# Substitutions in a nanobody designed against a DUF86 protein

The target was a DUF86 domain-containing protein from Chloroflexota. The site was mostly helical, with a loop along one edge, and it combined a hydrophobic patch with several acidic side chains.

Target sequence: MTRGQQIYCRDILDRIRRIESYTSGGREAFIASELSQDGVIRSLEVIGEVVKRMDLSLLAQHPDIAWSDFAGFRDVLIHQYNNVRIDLVWRFAQEDLPALKQAVTALLRHLEDAADSSGALSDG

Starting nanobody (VHH) sequence: AVQLQASGGGFVQPGGSLRLSCAASGFTISGNQMGWFRQAPGKEREFVSAISWTGGSTYYADSVKGRFTISRDNSKNTVYLQMNSLRAEDTATYYCARGEPGALIIRTRPEDYDVWGQGTQVTVSS

Modelled complex:
């Protein structure tokens, strides 16, 4: 429970904000924009890489998030028809992303509270 | 036709074990979250366990945690529920169910699952 783990949480939240931006124009705009689609997919890949660096004990606090599956999400997308693939990415952004954001926000707050209670500065 | 077939139920004494199987046909389970639910007479269907599409994440209702283990074998297109230390309150019809492909949040509500198997009866009694 260190400063490095706080940085990882903030990195994930930054990527979530990017996904929100890429999808803010609504479903029709998203379907019409390969750039937005690629941006969301890339952001998911980055989130997956960051999650690999996070402590398993922290991730276990939110077992409703399939943390280990983020690395394989791209492979699921590749095996879909193009229209199904884009719908899955859109549904993730609308239906799964809020829960992910809430979980990572709670993890960050937990880490910040633990650091405040200990009064310690950790070298991450 | 897309089907799920649960099997392996039976009569068992308290403290005993059973292994349920859920075989899928008409689709491959490799991209889908899979779940087990149960329903006792006069009660609503309740969540028991779920496994992510890779198998890397598993989730259990508090009432079964530590006693039940969900697993999957994609090569046999089958999901399993190993039930140990069975109690009378585990008596129910057990159903397996298919979630949406690529789900990254473990779903625990029945309405989040779109294909349901026929149930298999588990009875725990002396």
């Amino acid at each position: 429970m260190t400063r490095g783990q706080q940085i990882y949480c903030r990195d994930i939240l930054d990527r979530i904000r990017r996904i929100e931006s890429y999808t803010s124009g609504g479903r029709e705009a998203f379907i019409a924009s390969e750039l937005s689609q690629d941006g969301v997919i890339r952001s998911l890949e980055v989130i997956g890489e960051v999650v690999k660096r996070m402590d398993l004990s922290l991730l276990a606090q939110h077992p409703d998030i399939a943390w280990s599956d983020f690395a394989g999400f791209r492979d699921v997308l590749i095996h879909q028809y193009n229209n199904v693939r884009i719908d899955l990415v859109w549904r993730f952004a609308q239906e799964d992303l809020p829960a992910l954001k809430q979980a990572v926000t709670a993890l960050l707050r937990h880490l910040e509270d633990a650091a405040d209670s200990s009064g310690a500065l950790s070298d991450g | 036709a897309v089907q799920l077939q649960a099997s392996g139920g039976g009569f068992v004494q308290p403290g005993g074990s059973l292994r349920l199987s859920c075989a899928a046909s008409g689709f491959t389970i490799s991209g889908n979250q899979m779940g087990w639910f149960r329903q006792a007479p006069g009660k609503e269907r309740e969540f028991v366990s779920a496994i992510s599409w890779t198998g890397g994440s598993t989730y259990y209702a508090d009432s079964v945690k530590g006693r039940f283990t969900i697993s999957r074998d994609n090569s046999k297109n089958t999901v399993y529920l190993q039930m140990n230390s069975l109690r009378a309150e585990d008596t129910a019809t057990y159903y397996c169910a298919r979630g949406e492909p690529g789900a990254l949040i473990i779903r625990t509500r029945p309405e989040d699952y779109d294909v349901w198997g026929q149930g298999t009866q588990v009875t725990v009694s002396s």

Residues were numbered sequentially along each chain, without an antibody numbering scheme. All structures and outcomes described here were predicted by computation, and none was checked by experiment.

The starting binder met the target through CDR2 and CDR3. In CDR2, S52, W53 and T54 hydrogen-bonded to target D69, and the W53 ring also lay against target G72, F73 and V76. Binder G56 and S57 hydrogen-bonded to target S68.

In CDR3, the backbones of L104 and I106 paired with the target loop at A66 and D64, respectively. The L104 side chain sat among target D69, F70, F73 and F92, while binder I105 rested on target I65, D96 and A99. Salt bridges joined binder E100 to target R91 and binder R107 to target D96.

## T54N and R107N

Combining T54N in CDR2 with R107N in CDR3 was predicted to be damaging relative to the starting design. T54 had hydrogen-bonded to target D69, and R107 had paired with target D96. Asparagine places its polar group differently from threonine and lacks the charge of arginine, so both interactions may have suffered. The variant could not be placed reliably on the target, which left its contacts unknown.

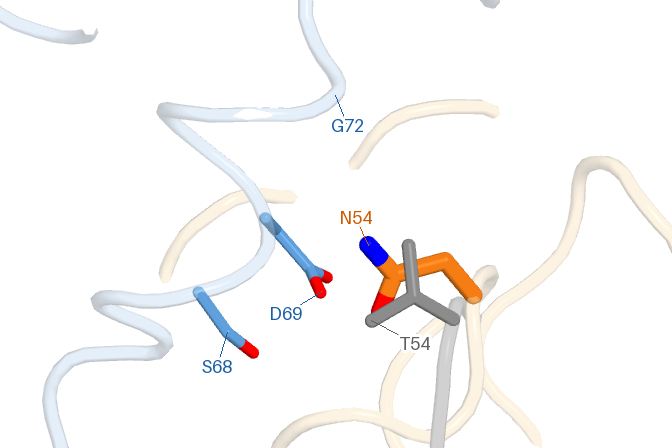
Binder T54N beside target S68, D69 and G72, with the old side chain in gray, the new one in orange and target residues in blue. Throughout, dashed lines are the polar contacts of just the one model drawn; the text counts only contacts that most of the models share.

## T54N and G102P

A variant pairing T54N with the CDR3 substitution G102P was predicted to bind worse than the starting design. G102 had only grazed target F73, so little direct contact was at stake there. Proline may have restricted the shape of the loop, or the loss of the T54 hydroxyl beside target D69 may have mattered more. No dependable structure emerged to distinguish these possibilities.

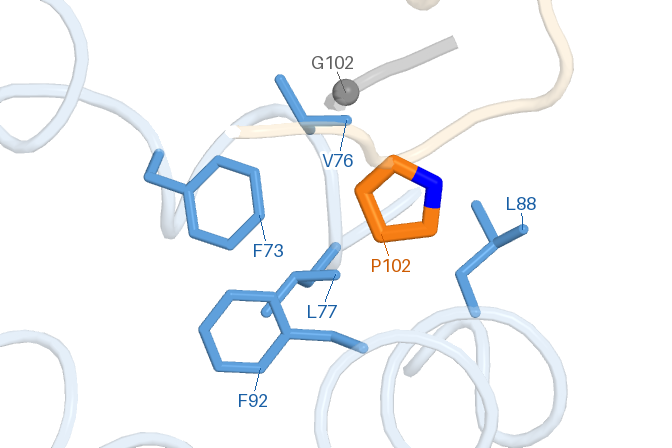
Binder G102P near target F73, V76, L88 and F92.

## T54G and I105R

Together, T54G and I105R were predicted to be damaging. Glycine removed the side chain that had bonded to target D69, while arginine put a long, charged group where isoleucine had fitted against target I65, D96 and A99. Either change could have been costly, but the binding arrangement was too uncertain to show new contacts.

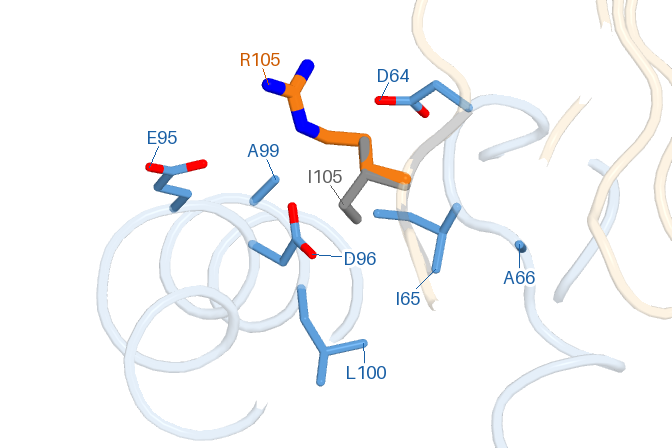
Binder I105R among target I65, E95, D96, A99 and L100.

## W53H and T54N

With the neighboring CDR2 substitutions W53H and T54N, the binder was predicted to bind worse. Both original residues had engaged target D69, and the tryptophan had also covered target G72, F73 and V76. The smaller, more polar histidine would probably cover less of that helix, although the modelled complex was not reliable enough to confirm this.

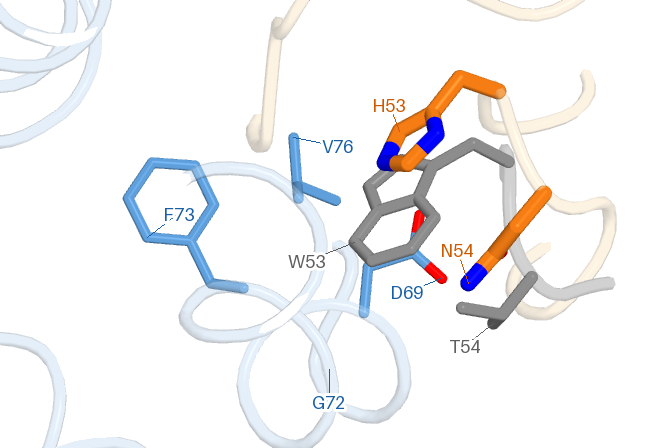
Binder W53H and T54N with target D69, G72, F73 and V76.

## L104Y and I105P

The CDR3 pair L104Y and I105P was predicted to be damaging. Leucine had occupied the space between target F70, F73 and F92, where tyrosine would add bulk and a hydroxyl. Proline would constrain the binder segment that had paired with target D64 and A66. Both were plausible causes, but the variant had no well-defined placement.

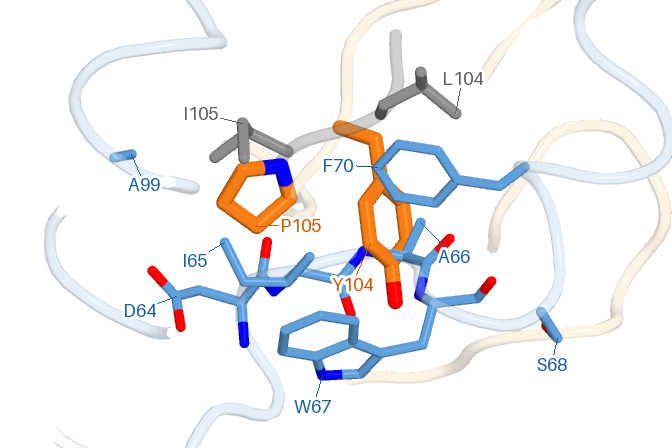
Binder L104Y and I105P, laid onto the earlier design's pose, near target D64, I65, A66, F70 and A99.

## G56N and L104Y

The variant carrying G56N in CDR2 and L104Y in CDR3 was predicted to bind worse. The G56 backbone had hydrogen-bonded to target S68, and adding a side chain might have altered that turn. Tyrosine again replaced the leucine that had nestled among the target phenylalanines. Without a trustworthy complex, neither explanation could be checked.

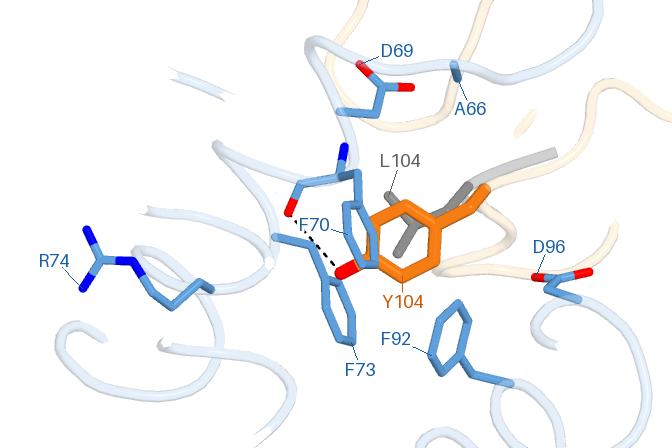
Binder L104Y with target D69, F70, F73, F92 and D96.

## I105R and I106R

Introducing both I105R and I106R into CDR3 was predicted to be damaging. I105 had lain against target I65, D96 and A99, and I106 against target D64. Arginines might seem suited to those aspartates, but the result suggested that added positive charge could not replace the fit of the isoleucines. Where the arginines would sit remained unresolved.

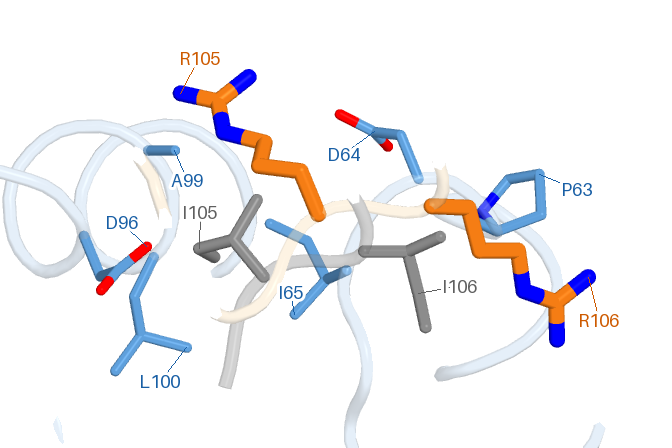
Binder I105R and I106R near target D64, I65, D96 and A99.

## L104V and I105A

With L104V and I105A, the nanobody was predicted to bind worse, and the starting design remained the running best. Both substitutions kept nonpolar chemistry but shortened the side chains that had reached target F70, F73 and F92 on one hand and I65 and A99 on the other. Incomplete filling of these surfaces was a reasonable inference, though the variant's position on the target was uncertain.

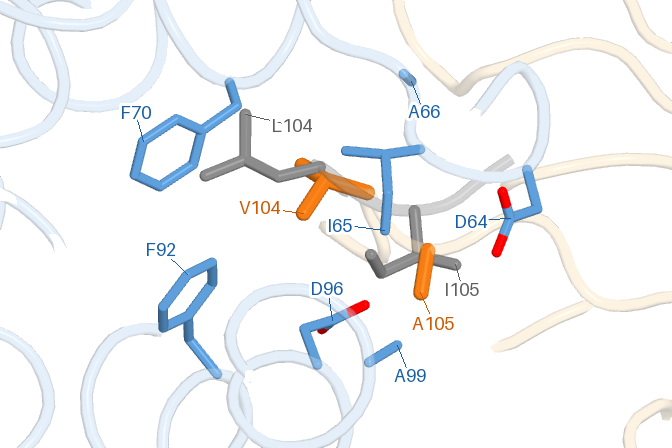
Binder L104V and I105A with target I65, F70, F92, D96 and A99.

## W53R and T54S

The CDR2 pair W53R and T54S was predicted to be advantageous, and this variant became the running best. R53 gave up the tryptophan's packing against target G72 and F73, but it kept contact with V76 and formed a salt bridge with D69. S54 retained a hydroxyl and hydrogen-bonded to target S68 and D69, also reaching D69 through its backbone.

Elsewhere, binder Y59 gained contact with target D64 and binder R107 gained a salt bridge to target E95, while binder G56 lost its bond to S68. A richer polar network around D69 may have explained the gain, but neither substitution was tested alone.

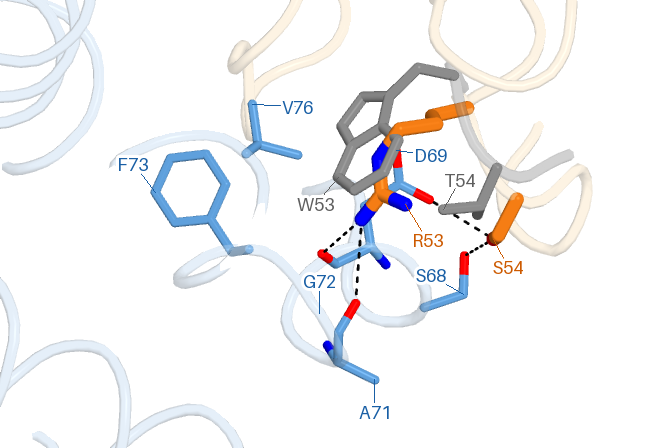
Binder W53R and T54S beside target S68, D69, G72, F73 and V76.

## R53W and G102F

Applied to the new running best, the reversion R53W and the CDR3 substitution G102F were predicted to be strongly advantageous. This variant took over as the running best, carrying S54 forward.

W53 gave up the salt bridge but hydrogen-bonded to target D69 and again covered G72 and F73. Where glycine had only brushed the surface, F102 lay against target F73, V76 and L88. The rings thus shared one hydrophobic patch, and burying it more fully probably helped, although their separate contributions were unknown. Binder G56 regained its bond to target S68 as S54 lost its own, and R107 exchanged its salt bridge with target E95 for a hydrogen bond to that residue's backbone.

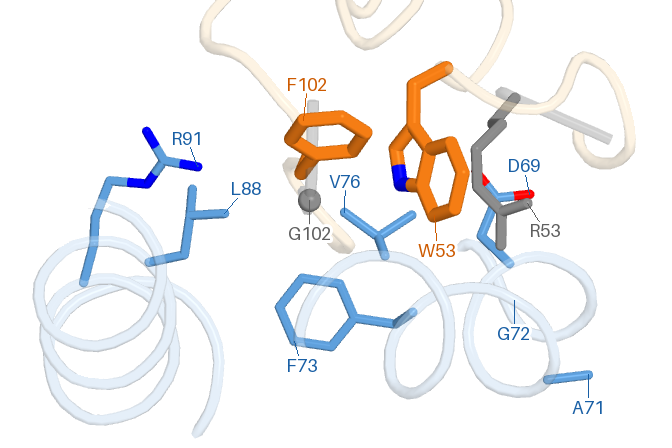
Binder R53W and G102F with target D69, G72, F73, V76 and L88.

## F102K and I106Y

The CDR3 variant with F102K and I106Y was predicted to bind much worse than the running best. K102 still touched target V76 and L88 but no longer reached F73, and it brought a charge to a nonpolar patch. Y106 kept the backbone pairing with target D64 and added contact with A66. Meanwhile, binder S57 lost its contacts with target A66 and S68, and R107 lost its bond to E95. Poorer coverage of F73 and crowding of CDR2 by the tyrosine were both possible causes.

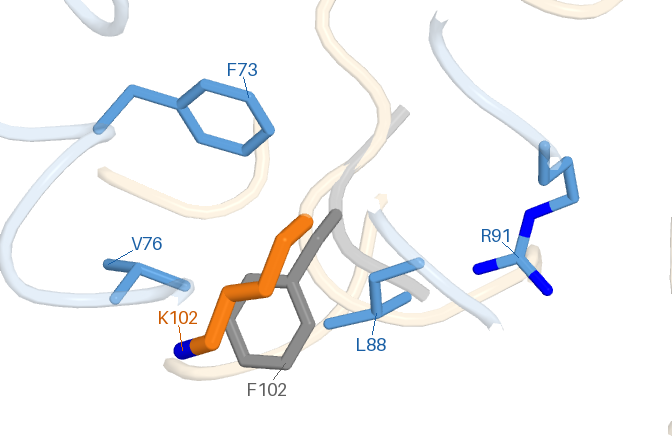
Binder F102K near target F73, V76, L88 and R91.

## L104Y and I105V

Pairing L104Y with I105V was predicted to be severely damaging. Y104 preserved the leucine's contacts and also pressed against target D96, while the shorter V105 lost target I65. In CDR2, W53 no longer lay against target G72 or F73. The larger residue at 104 may have disturbed neighboring packing, so that an added local contact came at a cost elsewhere.

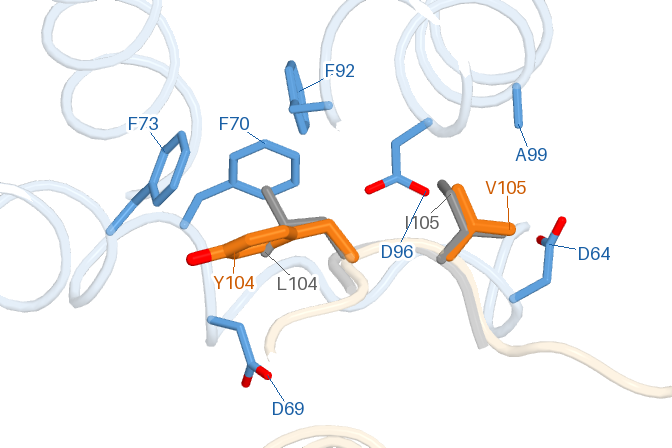
Binder L104Y and I105V among target F70, F73, F92, D96 and A99.

## S54K and R107E

With S54K in CDR2 and R107E in CDR3, the binder was predicted to bind far worse. K54 kept a backbone bond to target D69 and lay against it, but lost the serine's side-chain bond and formed no salt bridge. Binder W53 also lost its hydrogen bond to D69. E107 made no lasting contact where arginine had engaged target D96 and the E95 backbone, plausibly because those acidic residues repelled it.

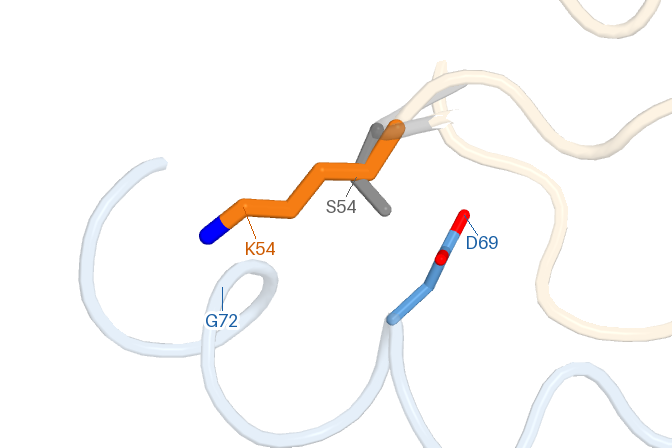
Binder S54K beside target D69 and G72.

## L104F and I105R

The combination of L104F and I105R was predicted to be damaging. F104 stayed among the target phenylalanines and added packing against D96. R105 touched only target A99, losing I65 and D96 without gaining a salt bridge. Binder W53 also lost target G72, and R107 lost its bond to E95. The pattern again suggested that position 105 served the interface through nonpolar fit.

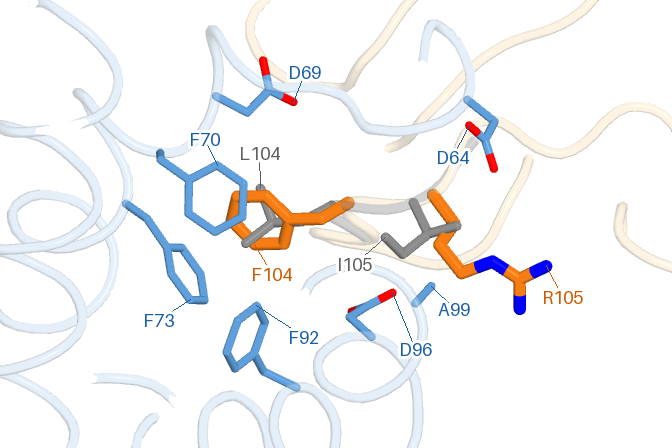
Binder L104F and I105R with target F70, F73, F92, D96 and A99.

## N32S and L104F

A variant with N32S in CDR1 and L104F in CDR3 was predicted to bind worse. Neither residue at position 32 made a persistent target contact. F104 again added packing against target D96, but the unchanged binder I105 lost target I65, and R107 lost its bond to E95. The larger ring may have shifted the adjoining loop, though an indirect effect of N32S could not be excluded.

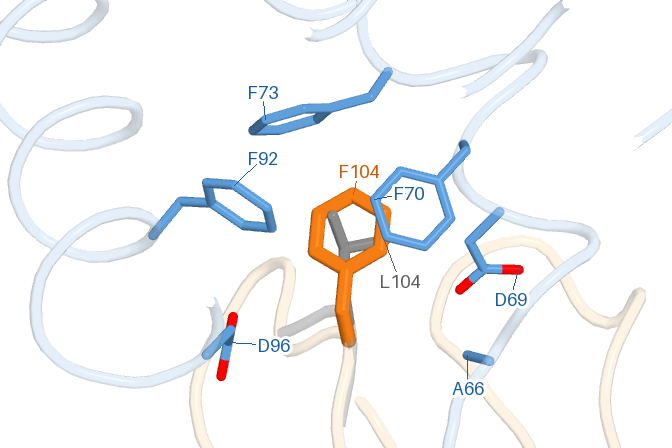
Binder L104F near target A66, D69, F70, F73, F92 and D96.

## The final design: T54S and G102F

The best design overall came from the R53W and G102F variant and differed from the start only by T54S and G102F. It was predicted to bind far better than the starting nanobody, with moderate confidence in the modelled interface.

Final sequence: AVQLQASGGGFVQPGGSLRLSCAASGFTISGNQMGWFRQAPGKEREFVSAISWSGGSTYYADSVKGRFTISRDNSKNTVYLQMNSLRAEDTATYYCARGEPFALIIRTRPEDYDVWGQGTQVTVSS

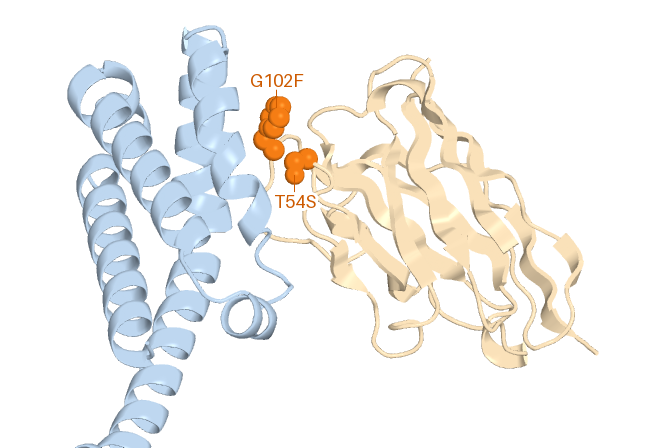
The whole final complex, with the target in pale blue, the binder in pale orange and the side chains changed by T54S and G102F as orange spheres.

## What the predictions favored at this site

In CDR2, the predictions favored small hydroxyl-bearing residues around target D69, with serines at binder positions 52 and 54. Over target F73, V76 and L88, they favored the aromatic pair W53 and F102, although arginine at 53 also appeared in an improved variant.

In CDR3, the preferred arrangement kept L104 among the target phenylalanines, I105 against target I65 and A99, and the backbones of 104 and 106 paired with the target loop. A positive side chain at binder 107 suited target E95 and D96.

The changes to avoid were those found in variants predicted to bind worse: removing the hydroxyl at 54, placing proline or lysine at 102, enlarging or shrinking L104, shortening or charging I105, and removing the positive charge at 107. Because every variant carried paired substitutions, these preferences were inferred from combinations and were not established for any single position.